Design review: an antibody Fv against a Flavobacterium psychrophilum plasmid stabilization protein

A loop lysine, with a second lysine right beside it, is the landmark of this site on the plasmid stabilization system protein of Flavobacterium psychrophilum. Nearby helices add both charged and aromatic side chains. All structures here are computer models, and every effect on binding is predicted from them, not measured.

Target sequence: MKHELIIKEEASLEIIESYLFYESKSIGLGERFLNNPDDYFNRIQNFPEHYQIKRKPYREAFVKKFPFVIVYEISENEVIVYAVFHSSRNPSEKP

Starting Fv, VH and VL: VH: EVQLVQSGAEVKKPGESLKISCKGSGYTFTDYSIGWVRQMPGKGLEWMGDIDPDHSKTYYSEKFKVQVTISADKSISTAYLQWSSLKASDTAMYYCARDEGRRGIGMDYWGQGTLVTVSS VL: DIVMTQTPLSLSVTPGQPASISCRSSQSLQDFSGNDRLHWYLQKPGQSPQLLIYEASNRYEGVPDRFSGSGSGTDFTLKISRVEAEDVGVYYCMQMISLEDTFGQGTKVEIK

Computed backbone of the complex, before any changes:
Amino acid sequence: MKHELIIKEEASLEIIESYLFYESKSIGLGERFLNNPDDYFNRIQNFPEHYQIKRKPYREAFVKKFPFVIVYEISENEVIVYAVFHSSRNPSEKP
Amino acid sequence: EVQLVQSGAEVKKPGESLKISCKGSGYTFTDYSIGWVRQMPGKGLEWMGDIDPDHSKTYYSEKFKVQVTISADKSISTAYLQWSSLKASDTAMYYCARDEGRRGIGMDYWGQGTLVTVSS
Amino acid sequence: DIVMTQTPLSLSVTPGQPASISCRSSQSLQDFSGNDRLHWYLQKPGQSPQLLIYEASNRYEGVPDRFSGSGSGTDFTLKISRVEAEDVGVYYCMQMISLEDTFGQGTKVEIK
């Protein structure tokens, strides 16, 4: 059963900002970036417990090739994405 | 301890197929990408492509995308590099490496290399 | 694709003397968070490459402090403050910001 995916505004803005940055480096790089998170969101909706809990109640899915982590939680029939967090930032800035 | 162990050296003739392997241990295999790097005799390093074994996503260098196939079997923590028809110009050392992208570190652990020799 | 150019391609150093290797990219390697996606590797004779410096200036775990990286954007430098015999090998810079990861040509460091 597929959970309802909720992406918080801050996470959506992080995704858009990252897309625009990578696309400015090379045509198509933004698309490669977006495809990775989209694959992860689809996985999280279908298998919300697939990625490990790193700090309760939050789970983290590492985005391969790009230094980002998706921070989310499972709440009843929903998966809530709080951040698409750049790995180089101070870990204390995570939700 | 993180280790990447590659299959042994190969001596092949032009036109033959080949599949070499890279087995990861000491870490959660599906948490990281595995990249392949070619080094021709006396030459520098060339990135060939990489695979995300959790999502079966493969990315190829434009130079190599029609020459090789990169794959993985996550049930045995193994990535593969394969040729359907080898050429003498494929003679090289081939490395696999783990991409530690979480902290922006890049390729932190490398296999020991697999020497492939293709000659008549 | 991003072209990575190393200079010099070969370097002969008296033991105990400093060495400096330059790496220049055809485009900025800085990501939107201000981190340069440039790494330095050493390949000792007969060995696999090993990571020395990540993101331009951070020493990887276990790398001696005589190795240091600097620079940003398009111009980067690896310095060895006092070259030792175990430092011989080929040094590569590598960018990981584009669709096509690329290495520099390599700089061979020898003891004379």

Binder residues carry H: or L: for the heavy or light chain, and unprefixed residues are the target's. Numbering is sequential along each chain and follows no antibody scheme.

The two lysines are K64 and K65. In the starting design, CDR-H2 pairs them with H:D52 and H:D50 and also reaches the helix bearing R32, N36, D39 and R43. The light chain lies across F21, K25, L29 and H86. Each mutant is built on and compared with the parent, meaning the best design so far.

1. H:Y32E and H:Y59K are evaluated together, and the mutant is predicted to be a looser binder than the parent. H:Y32 in CDR-H1 only grazes K64, while H:Y59 in CDR-H2 rests on R32 and hydrogen bonds to N36. The mutant cannot be placed reliably. A lysine near R32 may be repelled, but the two effects cannot be separated. The parent stays.

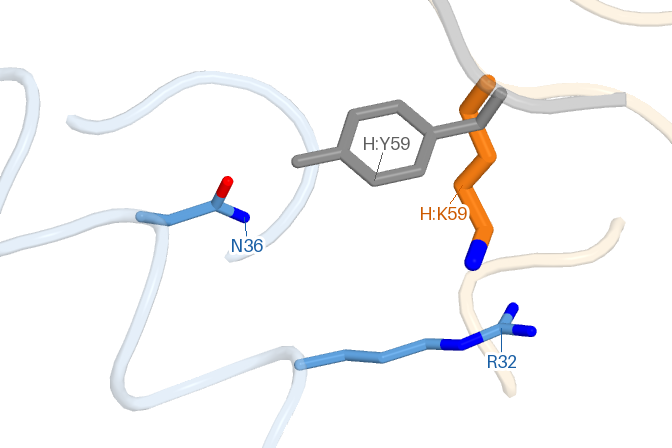
H:Y59K beside R32 and N36, with the old side chain gray, the new one orange and target residues blue. These views use one predicted model apiece and draw its polar contacts as dashes; the text counts only contacts that most of the models share.

2. Introduced into CDR-H2, H:D54K gives a predicted affinity that is severely compromised. The aspartate forms a salt bridge and a backbone hydrogen bond with R43, and both touches and hydrogen bonds to H50. The lysine mutant has no dependable pose, plausibly because it brings a positive charge up to R43. It is dropped.

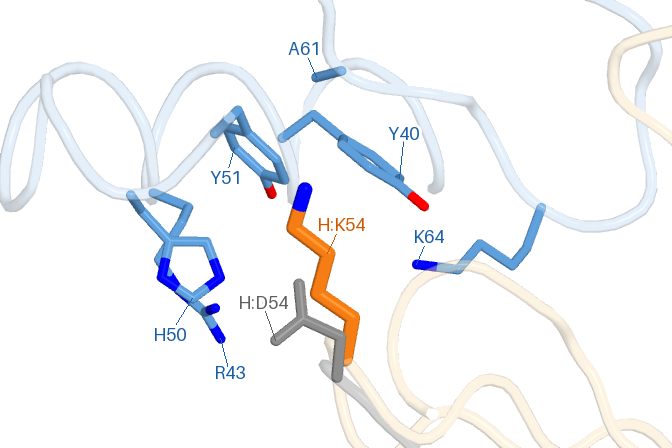
H:D54K laid onto the parent's pose, near R43, H50, Y51 and K64.

3. What H:H55F produces is tighter predicted binding. This CDR-H2 histidine lies against D39 and Y40 and hydrogen bonds to Y51. Phenylalanine gives up that bond but extends the packing to R43, suggesting that the spot rewards a nonpolar ring. Elsewhere, H:K57 gains a hydrogen bond to the N35 backbone, H:D54 loses its bond to H50, and L:S33 leaves H86. This mutant becomes the parent.

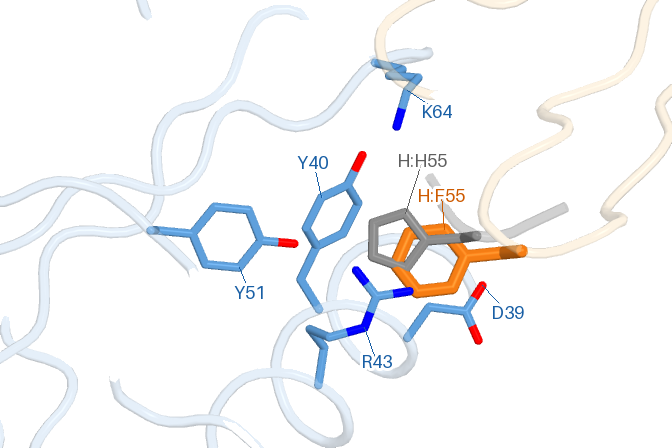
H:H55F among D39, Y40, R43 and Y51.

4. The mutant carrying H:Y59T and L:E55Y is predicted to bind less readily than the parent. Threonine trades the tyrosine's hydrogen bond to N36 for bonding and packing with R32, and H:K57 loses its bond to N35. In CDR-L2, L:E55 only brushes S88, and its replacement finds no lasting partner. A poorer hold on N35 and N36 may explain the loss, though neither replacement is tested alone. Neither is kept.

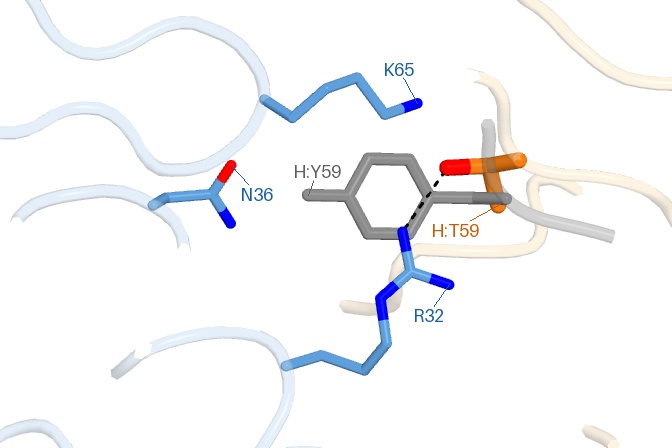
H:Y59T with R32, N36 and K65.

5. H:F55D and H:K57I are evaluated together, and the result is modelled as a far looser binder. In the parent, H:F55 covers D39, Y40 and R43, while H:K57 bonds to the N35 backbone and forms a salt bridge with D39. No trustworthy pose emerges for the mutant. Removing the ring, putting an acid near D39 and taking away that residue's positive partner could all contribute. The parent stands.

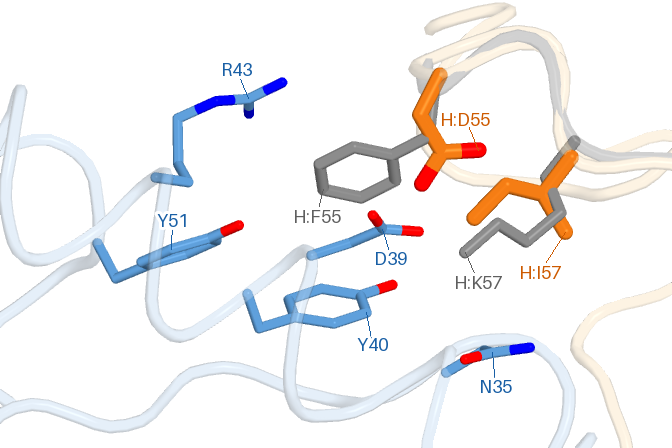
H:F55D and H:K57I laid onto the parent's pose, near N35, D39, Y40 and R43.

6. Introduced together, H:S33Q and L:R37I give a predicted affinity that is roughly conserved. In CDR-H1, serine scarcely reaches K64, whereas glutamine lies against both K64 and K65. In CDR-L1, isoleucine loses the arginine's contact with P67. L:S33 regains H86, but L:F32 leaves S18 and F68, and H:K57 loses its bond to N35. Gains and losses may cancel, and the pair is not carried forward.

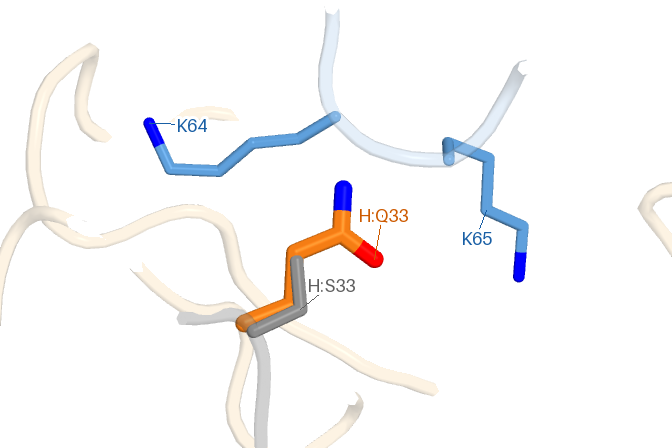
H:S33Q next to K64 and K65.

7. What H:D54S produces is much weaker predicted binding. In this parent the aspartate forms salt bridges with both R43 and K64, and the serine mutant cannot be positioned with confidence. Serine is small and neutral, so losing the carboxylate appears costly even without adding an opposing charge. The aspartate stays.

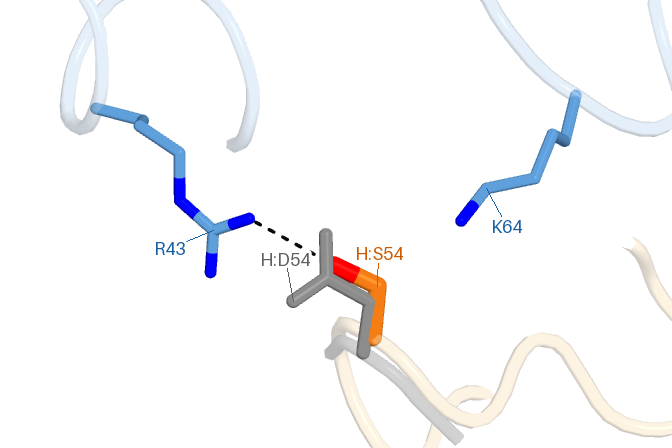
H:D54S with R43 and K64.

8. The L:N35Q mutant is expected to bind about as readily as the parent. The CDR-L1 asparagine hydrogen bonds to S88, while the longer glutamine simply rests against it, and L:S33 picks up contact with H86. That hydrogen bond seems to contribute little. The parent is unchanged.

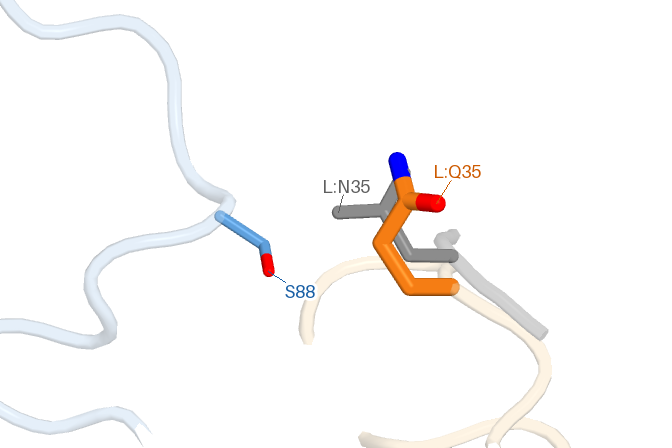
L:N35Q beside S88.

9. L:F32T and L:I97L are evaluated together, and the mutant is predicted to be about as tight a binder as the parent. L:F32 in CDR-L1 spans E17, S18, F21, F68 and H86, of which threonine keeps only F21. In CDR-L3, leucine retains the isoleucine's contact with F21 and adds K25. Either the leucine compensates or the ring is worth less than its reach suggests. Neither replacement is kept.

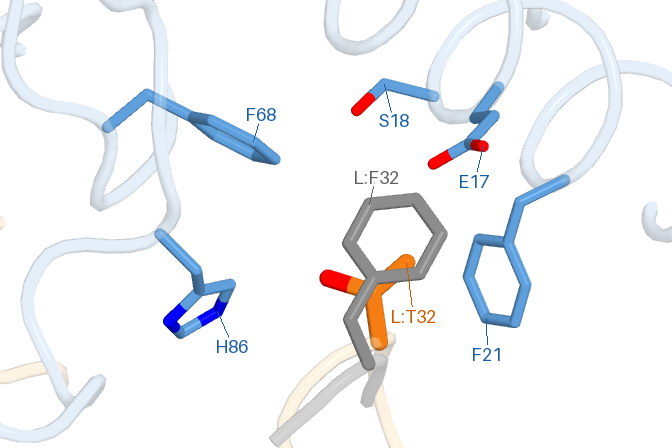
L:F32T with E17, S18, F21, F68 and H86.

10. Introduced into the heavy chain, H:D52W and H:R102V give a computed affinity that is badly compromised. H:D52 lies against K64 and forms a salt bridge with it, and H:R102 in CDR-H3 leans on F62. The mutant has no reliable pose. A bulky indole in place of the lysine's acidic partner is a plausible cause, but the shortened CDR-H3 side chain may matter too. Both are dropped.

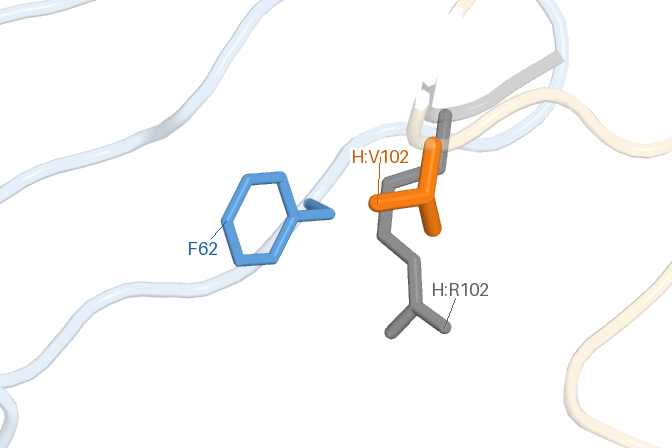
H:R102V laid onto the parent's pose, near F62.

11. What L:F32M produces is tighter binding in the model. Methionine touches the same residues as phenylalanine, namely E17, S18, F21, F68 and H86, and L:I97 gains contact with K25. The contacts alone say little about the gain, although a flexible thioether may fit this partly aromatic surface better than a rigid ring. This mutant becomes the parent.

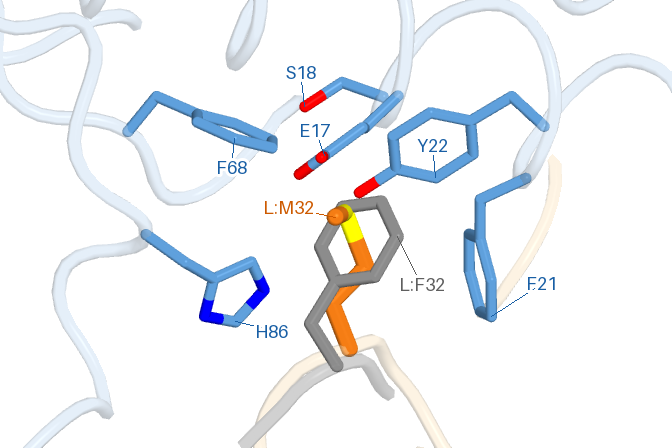
L:F32M among E17, S18, F21, F68 and H86.

12. The L:Q30E mutant is predicted to associate about as readily as the parent. Either side chain at this CDR-L1 position only skims F21 and K25, and the new charge makes no salt bridge. L:S33 gains a hydrogen bond to the S87 backbone, while the links from H:D54 to K64, L:N35 to S88 and L:I97 to K25 lapse. The parent is retained.

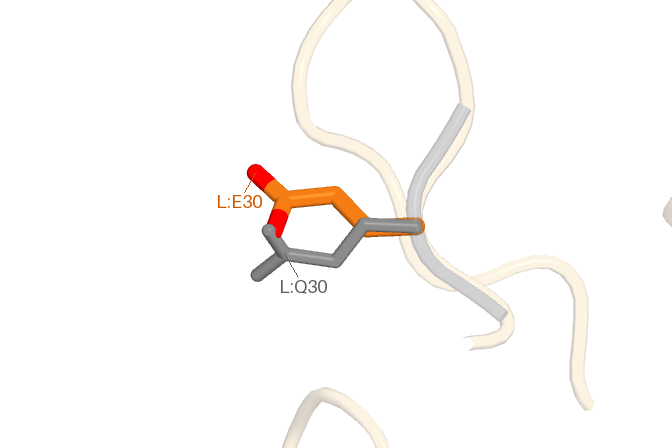
L:Q30E, with no target residue close enough to be drawn.

13. H:R103G is evaluated, and the result is modelled as about as tight a binder as the parent. This CDR-H3 arginine has no consistent target partner in the parent, which may be why it can be spared. Glycine makes a backbone hydrogen bond to R89. Elsewhere, H:K57 settles against N35, L:S33 bonds to the S87 backbone, and L:N35 loses its bond to S88. The arginine stays.

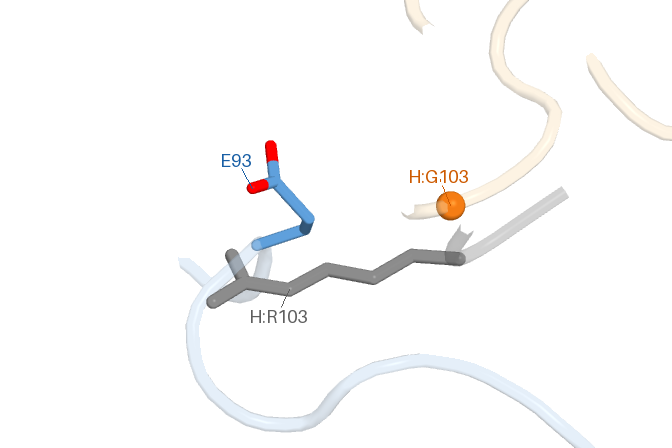
H:R103G shown with E93.

14. Introduced together, H:S33I and L:Q30E give a predicted affinity that is improved. Where serine hardly meets K64, isoleucine packs against K64 and K65, probably along their hydrocarbon stems. L:E30 stays at the fringe of F21 and K25, and the same links lapse as in mutant 12. Since L:Q30E alone changes little on this parent, H:S33I is the likely source of the gain. Both replacements pass into the new parent.

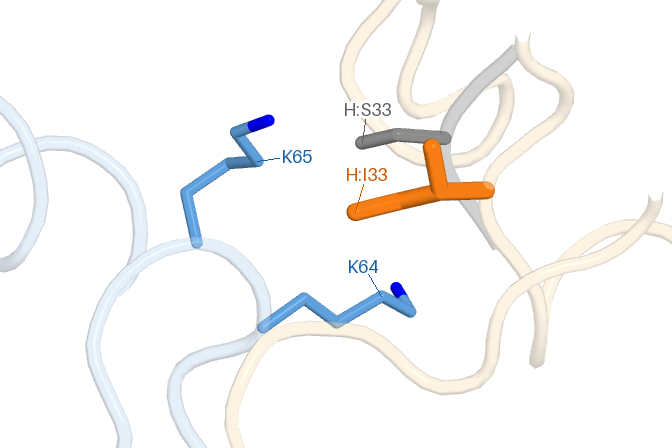
H:S33I next to K64 and K65.

15. What H:F55K and L:L99E produce is far weaker predicted binding. Lysine replaces the ring's packing on D39, Y40 and R43 with a like charge close to R43. In CDR-L3, leucine touches L29, R32, K65 and F66, but glutamate keeps only L29. The pose shifts, adding salt bridges from H:D50 to R32 and H:D99 to K65 while breaking hydrogen bonds to N35 and N36. Either new charge could be responsible, as each displaces nonpolar packing. The parent stays.

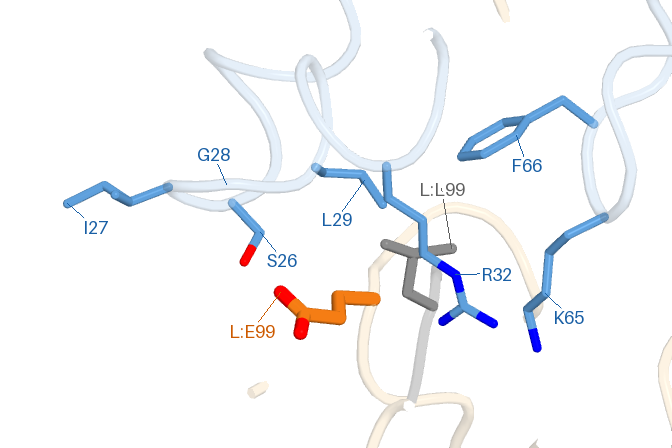
L:L99E with L29, R32, K65 and F66.

16. The H:D54Y mutant is predicted to bind much less readily than the parent. Tyrosine lies against R43 and hydrogen bonds to it, but the aspartate's salt bridge is gone. H:F55 also loses R43, H:Y59 moves from N36 to R32, and L:M32 leaves F68. A new bridge from H:D99 to K65 evidently does not compensate. As with lysine and serine here, the missing negative charge is the simplest explanation. The replacement is dropped.

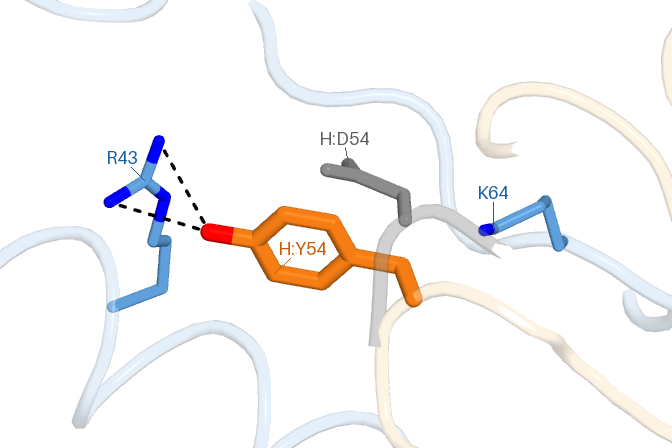
H:D54Y with R43 and K64.

17. H:D31E is evaluated, and the mutant is expected to be about as tight a binder as the parent. Both acids sit in CDR-H1 at the edge of the interface and only graze K64, so the extra methylene appears to reach nothing useful. The parent is kept.

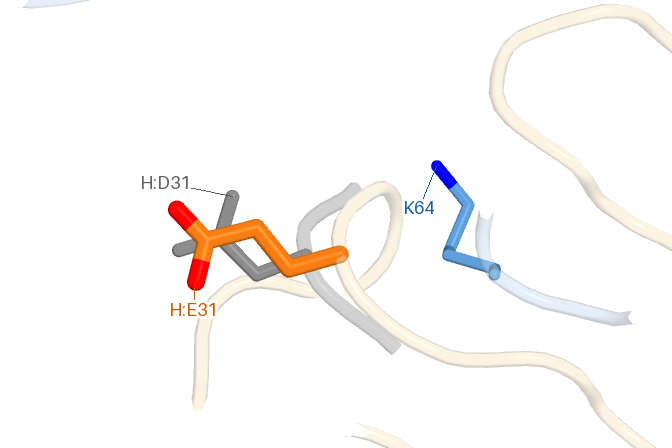
H:D31E near K64.

18. Introduced into CDR-H2, H:F55Y gives a predicted affinity that is severely compromised. Tyrosine keeps the contact with R43 but loses D39 and Y40. H:K57 loses its bond to N35 and L:M32 leaves F68, although L:N35 regains its bond to S88. The only chemical difference is a hydroxyl, which may lack room or a partner and so unseat the ring. Phenylalanine stays.

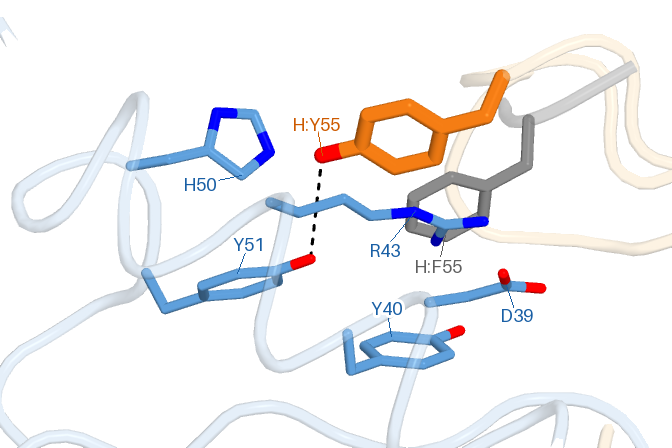
H:F55Y among D39, Y40, R43, H50 and Y51.

The best design overall is mutant 14, which carries H:S33I, H:H55F, L:Q30E and L:F32M. It is predicted to bind far better than the starting design, and its interface is modelled with moderate confidence.

Final Fv: VH: EVQLVQSGAEVKKPGESLKISCKGSGYTFTDYIIGWVRQMPGKGLEWMGDIDPDFSKTYYSEKFKVQVTISADKSISTAYLQWSSLKASDTAMYYCARDEGRRGIGMDYWGQGTLVTVSS VL: DIVMTQTPLSLSVTPGQPASISCRSSQSLEDMSGNDRLHWYLQKPGQSPQLLIYEASNRYEGVPDRFSGSGSGTDFTLKISRVEAEDVGVYYCMQMISLEDTFGQGTKVEIK

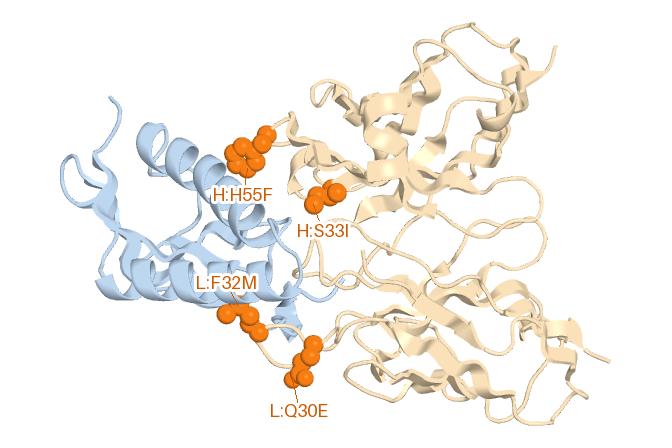
The whole final complex, with the target pale blue, the binder pale orange and the side chains that differ from the start as orange spheres.

The predictions favor an acidic CDR-H2 facing the target's basic residues. The clearest requirement is H:D54 opposite R43, where lysine, serine and tyrosine each cost a great deal. H:D52 and H:D50 pair with K64 and K65, though neither is tested alone. H:K57 and H:Y59 hold N35, N36 and D39 and look worth preserving, on the evidence of paired replacements.

Beside those polar contacts, the models favor closely fitted nonpolar side chains: phenylalanine at H:55 against Y40 and R43, isoleucine at H:33 along the two lysines, and methionine at L:32 against F21, F68 and H86. L:L99, touching L29 and F66, probably belongs with them. The replacements tried at H:31, H:103, L:30 and L:35 make little predicted difference. The changes to avoid are removing the acid at H:54, adding a hydroxyl to the ring at H:55 and, less certainly, putting bulk at H:52 or a charge at H:55 or L:99.